An aspartate in a loop, just after a leucine and a glycine, marked the site studied here on a 4-vinyl reductase 4VR domain-containing protein from Methanobacteriales. The binder was an 84-residue minibinder. All structures and binding outcomes below were computed, and none was measured.

Target sequence: MEFGKIERPTIGRFVDVEFFRMIRFLPMEMLGERVDGLIYNGAKTATTDMEIDLDEIVAFFKEKKIGRVKILSTDPLRVKVDECVTCSGHPKVGRPLCHFEGGLLAGLLGSALGDDIDLKEVKCWGLGDRTCLFEEI

Starting binder sequence: GVREISEEMRRELREALPSMKRLRVVMRKIVQNLINLDENATDPAEAAIYIKKFKAMIAIAQERLREYKRLRERREGGGEEEDQ

The two are predicted to dock like this:
């Protein structure tokens, strides 16, 4: 998907994280939690064909201010995301929130490892944790 | 030690190149060894040498897996668009 040449010479390329979250959570507020899978699958589809290696995934998340990625293991795949744009500082709500990031990671890591992978978020600020942890299904 | 692990991974990579399934497994092993080395190294100069070697092996595996993906997409795409 192409967005053309971004023309923000004085405002810059980044947005406030609270404004991002207003937009990010709008589909759930409108349609309920069932959209979570759609958000995950959309993010995975958008990234599954990107040619990328593991170091580039970490850099991409940091450069785009999505979060700090650390790959903890690959057998099984376990990936930590700190300072996650969606959930860092979010109150506990009894469920994981980082479906967009999970989908991005599944697509990017799948490309980097040459495999079709899926991830489940097993730790999240929404669950009362202070990090995001994704594990391979 | 790390030299023996590196030699083993290179051998496994060579043997895995003809099989997408085996190559996926070996690639994950090489990445795991890179993670372990980065976290546990006691000699930074030695670690830097083998980190570079593991990254080179990952690049080889990744390029081969991309080739498999392109070949599979040709077959699943029906082939007509690619014969033009």
């Amino acid at each position: 998907m192409e967005f053309g040449k971004i023309e923000r010479p004085t405002i810059g390329r980044f947005v406030d994280v609270e404004f991002f979250r207003m937009i990010r959570f709008l589909p759930m507020e409108m349609l309920g939690e069932r959209v979570d899978g759609l958000i995950y699958n959309g993010a995975k589809t958008a990234t599954t064909d990107m040619e990328i290696d593991l170091d580039e995934i970490v850099a991409f998340f940091k450069e785009k201010k999505i979060g700090r990625v650390k790959i903890l293991s690959t057998d099984p795949l376990r990936v930590k995301v700190d300072e996650c744009v969606t959930c860092s500082g979010h109150p506990k709500v009894g469920r994981p929130l980082c479906h967009f990031e999970g989908g991005l990671l599944a697509g990017l890591l799948g490309s980097a490892l040459g495999d079709d992978i899926d991830l489940k978020e097993v730790k999240c600020w929404g669950l009362g944790d202070r990090t995001c942890l994704f594990e391979e299904i | 030690g790390v030299r023996e692990i590196s030699e083993e991974m290179r051998r496994e990579l060579r043997e895995a190149l003809p099989s997408m399934k085996r190559l996926r497994v070996v690639m994950r092993k090489i990445v795991q060894n890179l993670i372990n080395l980065d976290e546990n190294a006691t000699d930074p100069a030695e670690a830097a040498i083998y980190i570079k070697k593991f990254k080179a092996m990952i690049a080889i595996a990744q390029e081969r897996l991309r080739e498999y993906k392109r070949l599979r997409e040709r077959r699943e795409g029906g082939g007509e668009e690619e014969d033009q």

That aspartate, target D115, paired with R24 and R28 on the binder's helix 2, while helix 3 ran past target D49, E51, D53 and D55. Each variant was made from, and compared with, the working design, meaning the best design up to that point.

## Variant 1: I35V/L65V

The I35V/L65V variant was predicted to bind the target worse and was dropped. Binder I35 on helix 2 had rested against target I71, and L65 on helix 3 against target G114. The shorter valines only grazed these partners, suggesting too little reach. Binder R24 also lost its hold on target D115, and K69 its hydrogen bond to the target T48 backbone.

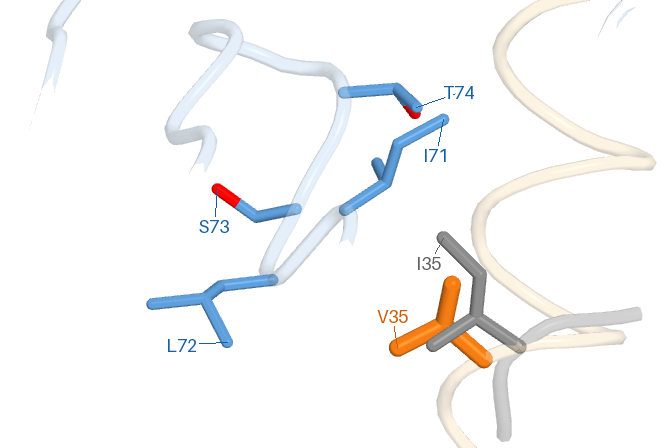
I35V, with the old side chain in gray, the new one in orange, and target I71, L72, S73 and T74 in blue. In every panel, a dashed line is a polar contact in that particular model; a bond that most other predictions lack is treated as absent in the text.

## Variant 2: R66L

R66L rendered the binder less potent in the prediction and was not kept. R66 on helix 3 had lain against target E51, where a positive side chain plausibly suited the acidic surface better than leucine. The variant could not be placed reliably, so its contacts were unknown.

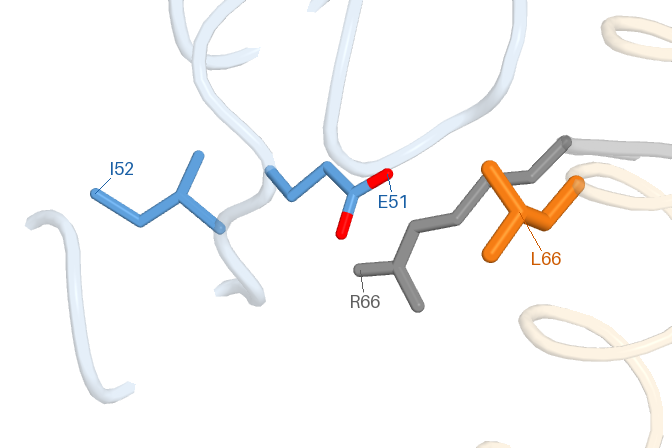
R66L beside target E51 and I52.

## Variant 3: R24V

Carrying R24V, the binder was expected to attach far less firmly, and the swap was discarded. R24 had formed a salt bridge with target D115 and a hydrogen bond to the target G114 backbone. Valine's short, nonpolar side chain can supply neither, which may explain why no dependable binding pose emerged.

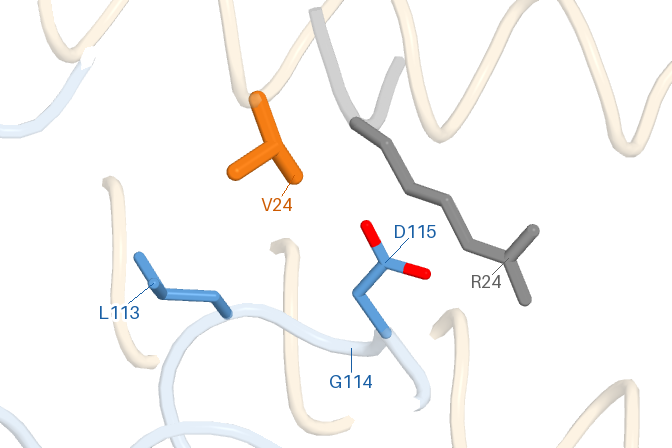
R24V overlaid on the earlier design's pose, with target L113, G114 and D115.

## Variant 4: D38R

For D38R, the computed binding verdict was strongly favorable, and this became the working design. D38 on helix 2 had made no lasting contact, whereas arginine formed a salt bridge with target D55. Replacing a negative charge with a long, positive side chain near this acid evidently outweighed the loss of packing between binder Q62 and target D53.

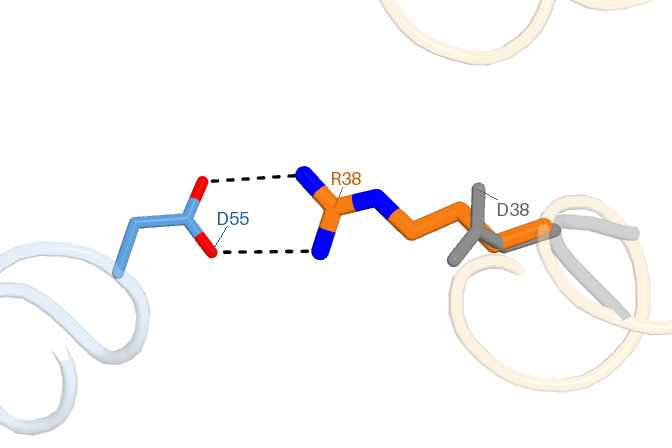
D38R beside target D55.

## Variant 5: K55E

The predicted affinity of the K55E variant came out far behind that of the working design, so lysine stayed. Binder K55 on helix 3 had formed a salt bridge with target D55. Glutamate put a negative charge beside the same acid, probably turning attraction into repulsion.

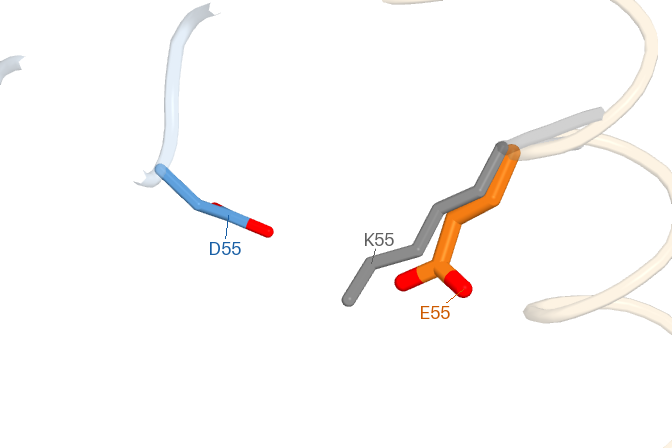
Binder swap K55E beside target D55.

## Variant 6: R24T

With R24T, predicted binding went down sharply, and arginine was retained. The modelled complex was too uncertain to interpret. Although polar, threonine is uncharged and was probably too short to replace arginine's links to target G114 and D115.

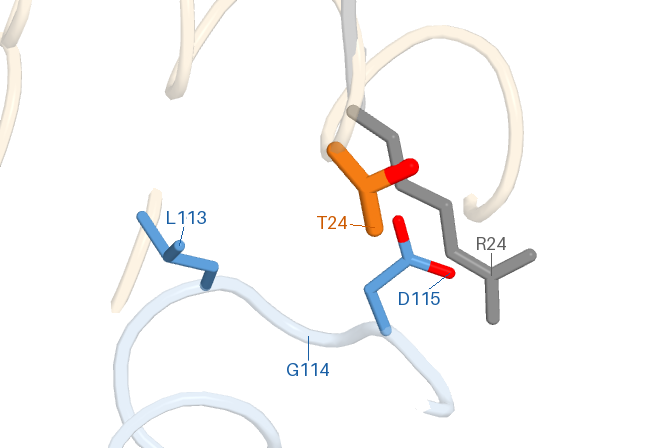
R24T near target L113, G114 and D115.

## Variant 7: R24A/R70Q

The R24A/R70Q variant was predicted to bind far worse and was set aside, with no trustworthy pose. Alanine removed the group that had engaged target G114 and D115, while binder R70 on helix 3 had only brushed target E51. The earlier single swaps made position 24 the likelier cause, though R70Q was not tested alone.

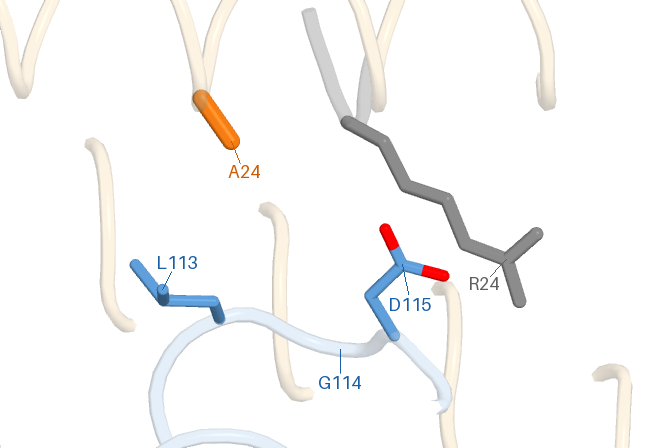
R24A overlaid on the earlier design's pose, with target L113, G114 and D115.

## Variant 8: V31M/L65S

V31M/L65S rendered the modelled binder much less potent and was rejected. On helix 2, methionine kept valine's contact with target L54 but traded target T74 for A112 and L113. On helix 3, serine replaced leucine's packing against target G114 with a hydrogen bond to its backbone, while binder R24 lost its own bond there. Extra packing by binder R28 and I35 apparently did not compensate, and neither swap could be blamed separately.

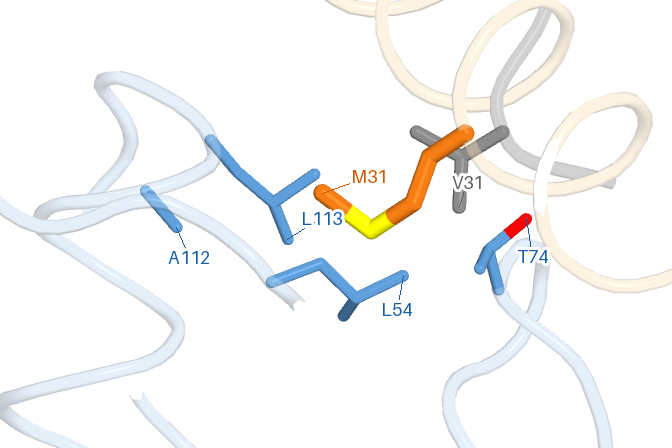
V31M among target L54, T74, A112 and L113.

## Variant 9: A41K/A45E

The computed affinity of A41K/A45E came out about even with that of the working design, which stayed unchanged. Binder positions 41, in a loop, and 45, on helix 3, made no persistent target contact before or after, so the new charges were probably too remote to matter.

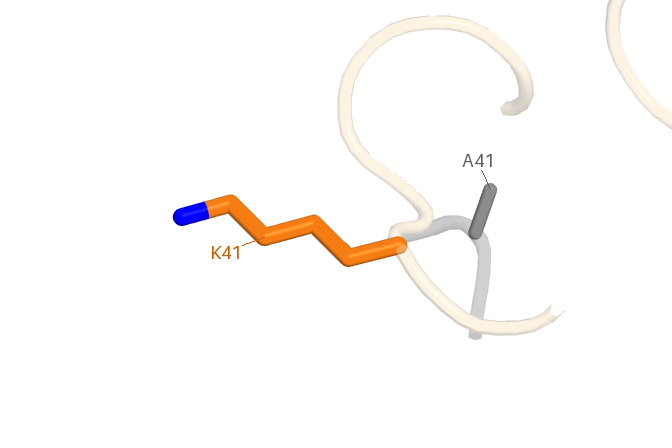
A41K, with no target residue close enough to draw.

## Variant 10: V25K/L71E

With V25K/L71E, predicted binding went up, and both swaps joined D38R in the working design. Neither binder position 25 on helix 2 nor 71 on helix 3 touched the target consistently in this variant or its parent. The contacts did not explain the gain.

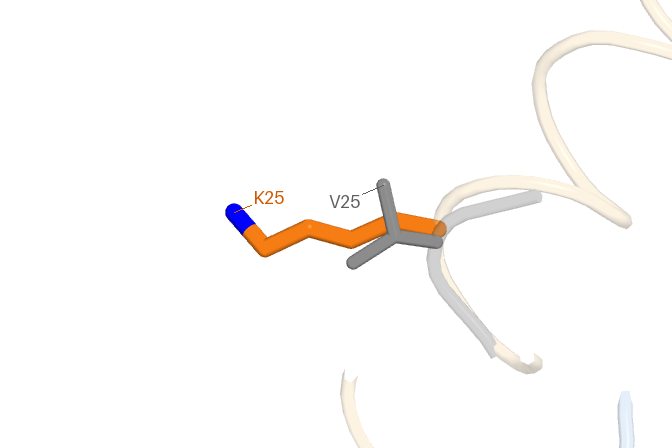
V25K, with no target residue near enough to be shown.

## Variant 11: R28Y/V31L

The R28Y/V31L variant bound far worse in the prediction and was abandoned. Binder R28 had hydrogen-bonded to target T74 and formed salt bridges with target D115 and E136, while V31 had nestled against target L54 and T74. No reliable pose was obtained. Tyrosine's lack of positive charge was a plausible cause, but a contribution from leucine could not be excluded.

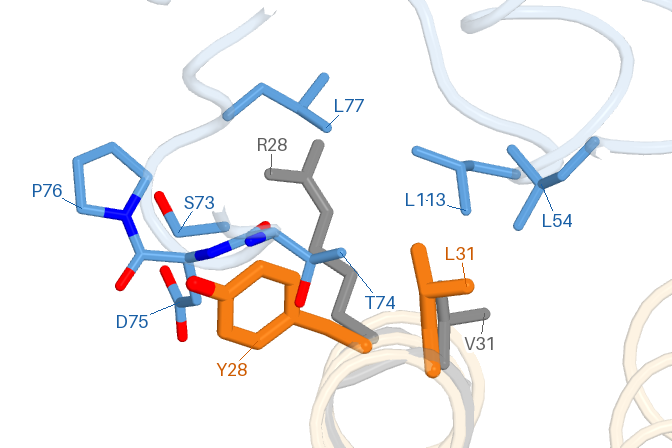
R28Y/V31L overlaid on the earlier design's pose, with target residues including L54, T74, D75 and L113.

## Variant 12: R24M

R24M left the binder far less potent by computation and was not adopted. Methionine still lay against target G114 and D115, but without arginine's hydrogen bond or salt bridge. Length and packing alone therefore seemed insufficient at this loop.

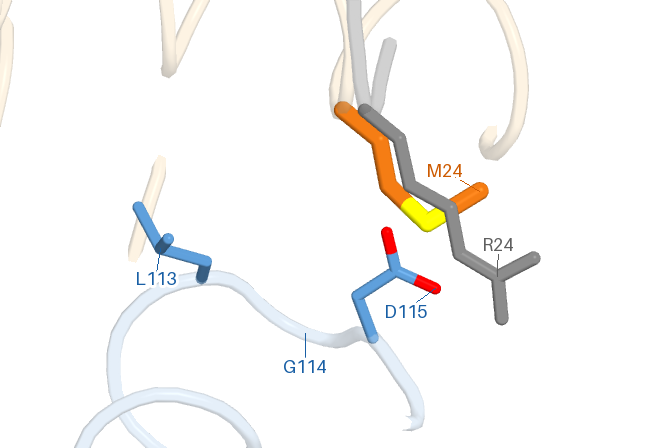
R24M beside target L113, G114 and D115.

## Variant 13: R28K/Q32L

Carrying R28K/Q32L, the binder was predicted to attach much less firmly, so neither swap was kept. Binder R28 and Q32, a turn apart on helix 2, had both hydrogen-bonded to target T74. Lysine retains the charge but lacks arginine's broad hydrogen-bonding head, and leucine's side chain cannot hydrogen-bond. This polar network may have failed, although the pose was too uncertain to show it.

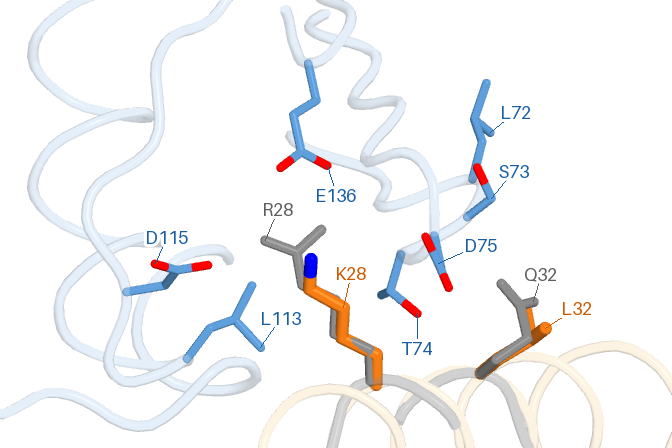
R28K/Q32L with target residues including S73, T74, D115 and E136.

## Variant 14: K55G/Q62M

For K55G/Q62M, the predicted binding verdict was strongly unfavorable, and the working design stood. Glycine gave up the salt bridge to target D55 and may also have loosened helix 3. Methionine leaned on target G114 in place of glutamine's hydrogen bond to the target A112 backbone. Other losses included binder R24's hydrogen bond to target G114, and the effects of the swaps were not separable.

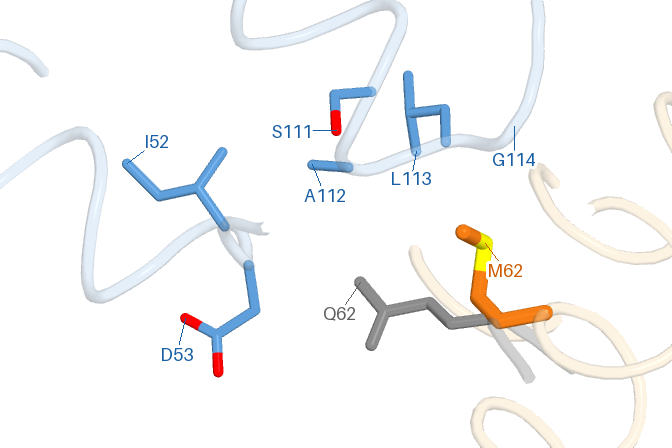
Q62M with target I52, D53 and S111 through G114.

## Variant 15: R24K/D83E

Set against the working design, the modelled affinity of R24K/D83E came out roughly even, and the pair was not carried forward. Lysine preserved the salt bridge with target D115 but not the hydrogen bond to target G114. Binder position 83, on helix 4, had no stable contact either way. Given the uncharged replacements tried earlier, a long, positive side chain appeared to be the main requirement at 24.

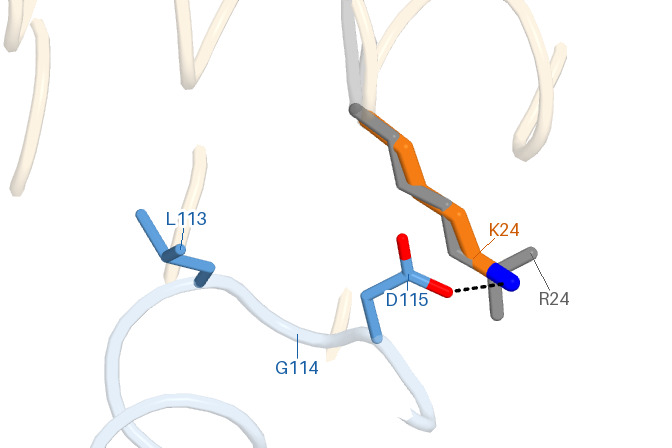
R24K beside target L113, G114 and D115.

## Variant 16: M20A/V31I

With M20A/V31I, predicted binding stayed about level, and neither swap was taken up. Isoleucine, branched like valine, kept the packing against target L54 and T74, while binder position 20 on helix 2 remained without a regular partner. Binder R28 gained contact with target L113, and R24 lost its salt bridge to target D115, a caution against treating any one modelled bond as indispensable.

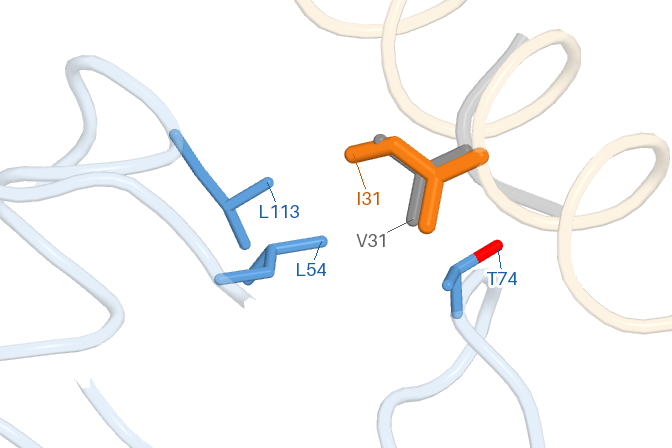
V31I among target L54, T74 and L113.

## Variant 17: I35F/Q62N

The I35F/Q62N variant was computed to bind far worse and was dropped. Phenylalanine extended the packing from target I71 to L54 and T74, and asparagine bonded to the backbone of target S111 as well as A112. However, binder R28 lost its packing and its own backbone's hydrogen bond with target T74, gaining a salt bridge to target D75, and binder E39 parted from target K70. The ring may have crowded the T74 region, but it was not tested alone.

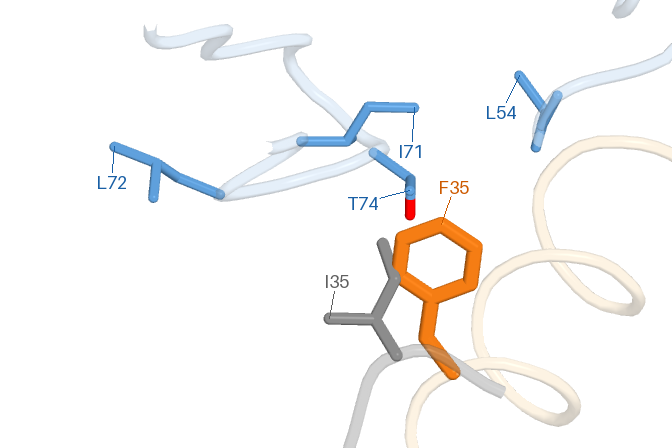
I35F among target L54, I71, L72 and T74.

## Variant 18: M27L/V31W

M27L/V31W rendered the binder more potent in the prediction, and both swaps entered the working design. On helix 2, leucine maintained methionine's contact with target L113. Tryptophan left target T74 and spread across target D53, L54 and D55, while binder R28 gained packing against target D75 and L113. This broader coverage may have outweighed the lost salt bridge between binder E39 and target K70, though the credit belonged to the pair.

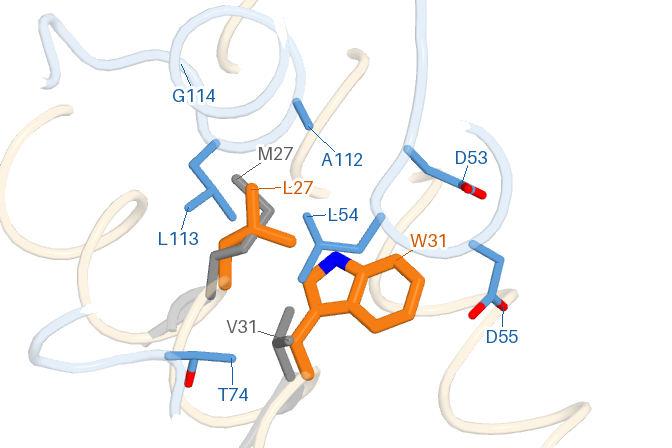
M27L/V31W with target residues including D53, L54, D55 and L113.

## The final design and the target's preferences

The best design overall carried V25K/M27L/V31W/D38R/L71E and was predicted to bind far better than the start.

Final binder sequence: GVREISEEMRRELREALPSMKRLRKVLRKIWQNLINLRENATDPAEAAIYIKKFKAMIAIAQERLREYKRERERREGGGEEEDQ

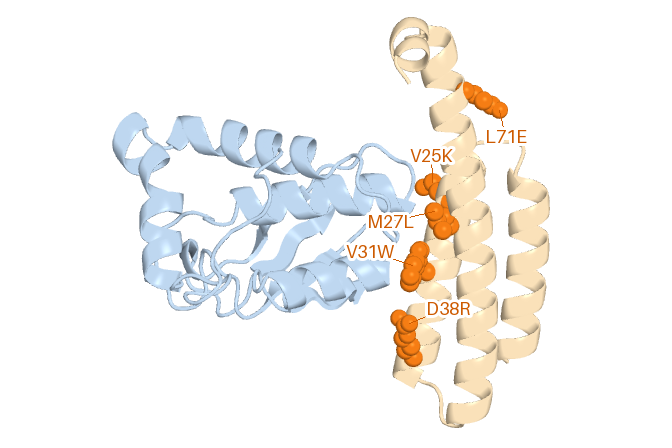
The whole final complex, with the target in pale blue, the binder in pale orange and side chains that differ from the start as orange spheres.

The final interface was modelled with confidence, and the predictions favored long, positive side chains facing the target's acids. Binder R24 paired with target D115, R28 with target D115 and E136, R38 with target D55, and K55 with target D53 and D55. In this last model, binder K25 also reached target D75, and K69 paired with target D49. Glutamines at binder positions 32 and 62 bonded to the target backbone, the former at T74 and the latter at I52 and A112.

Among these polar anchors, the predictions favored hydrophobic packing from binder L27 and W31 together, along with I35 and L65, and favored keeping R66 against target E51. They argued against uncharged residues at binder position 24, where lysine was tolerated, and against an acid at 55 or leucine at 66. Every variant that altered binder R28, Q32, I35, Q62 or L65 also fared worse, so the predictions favored preserving those residues, although that evidence came only from paired swaps.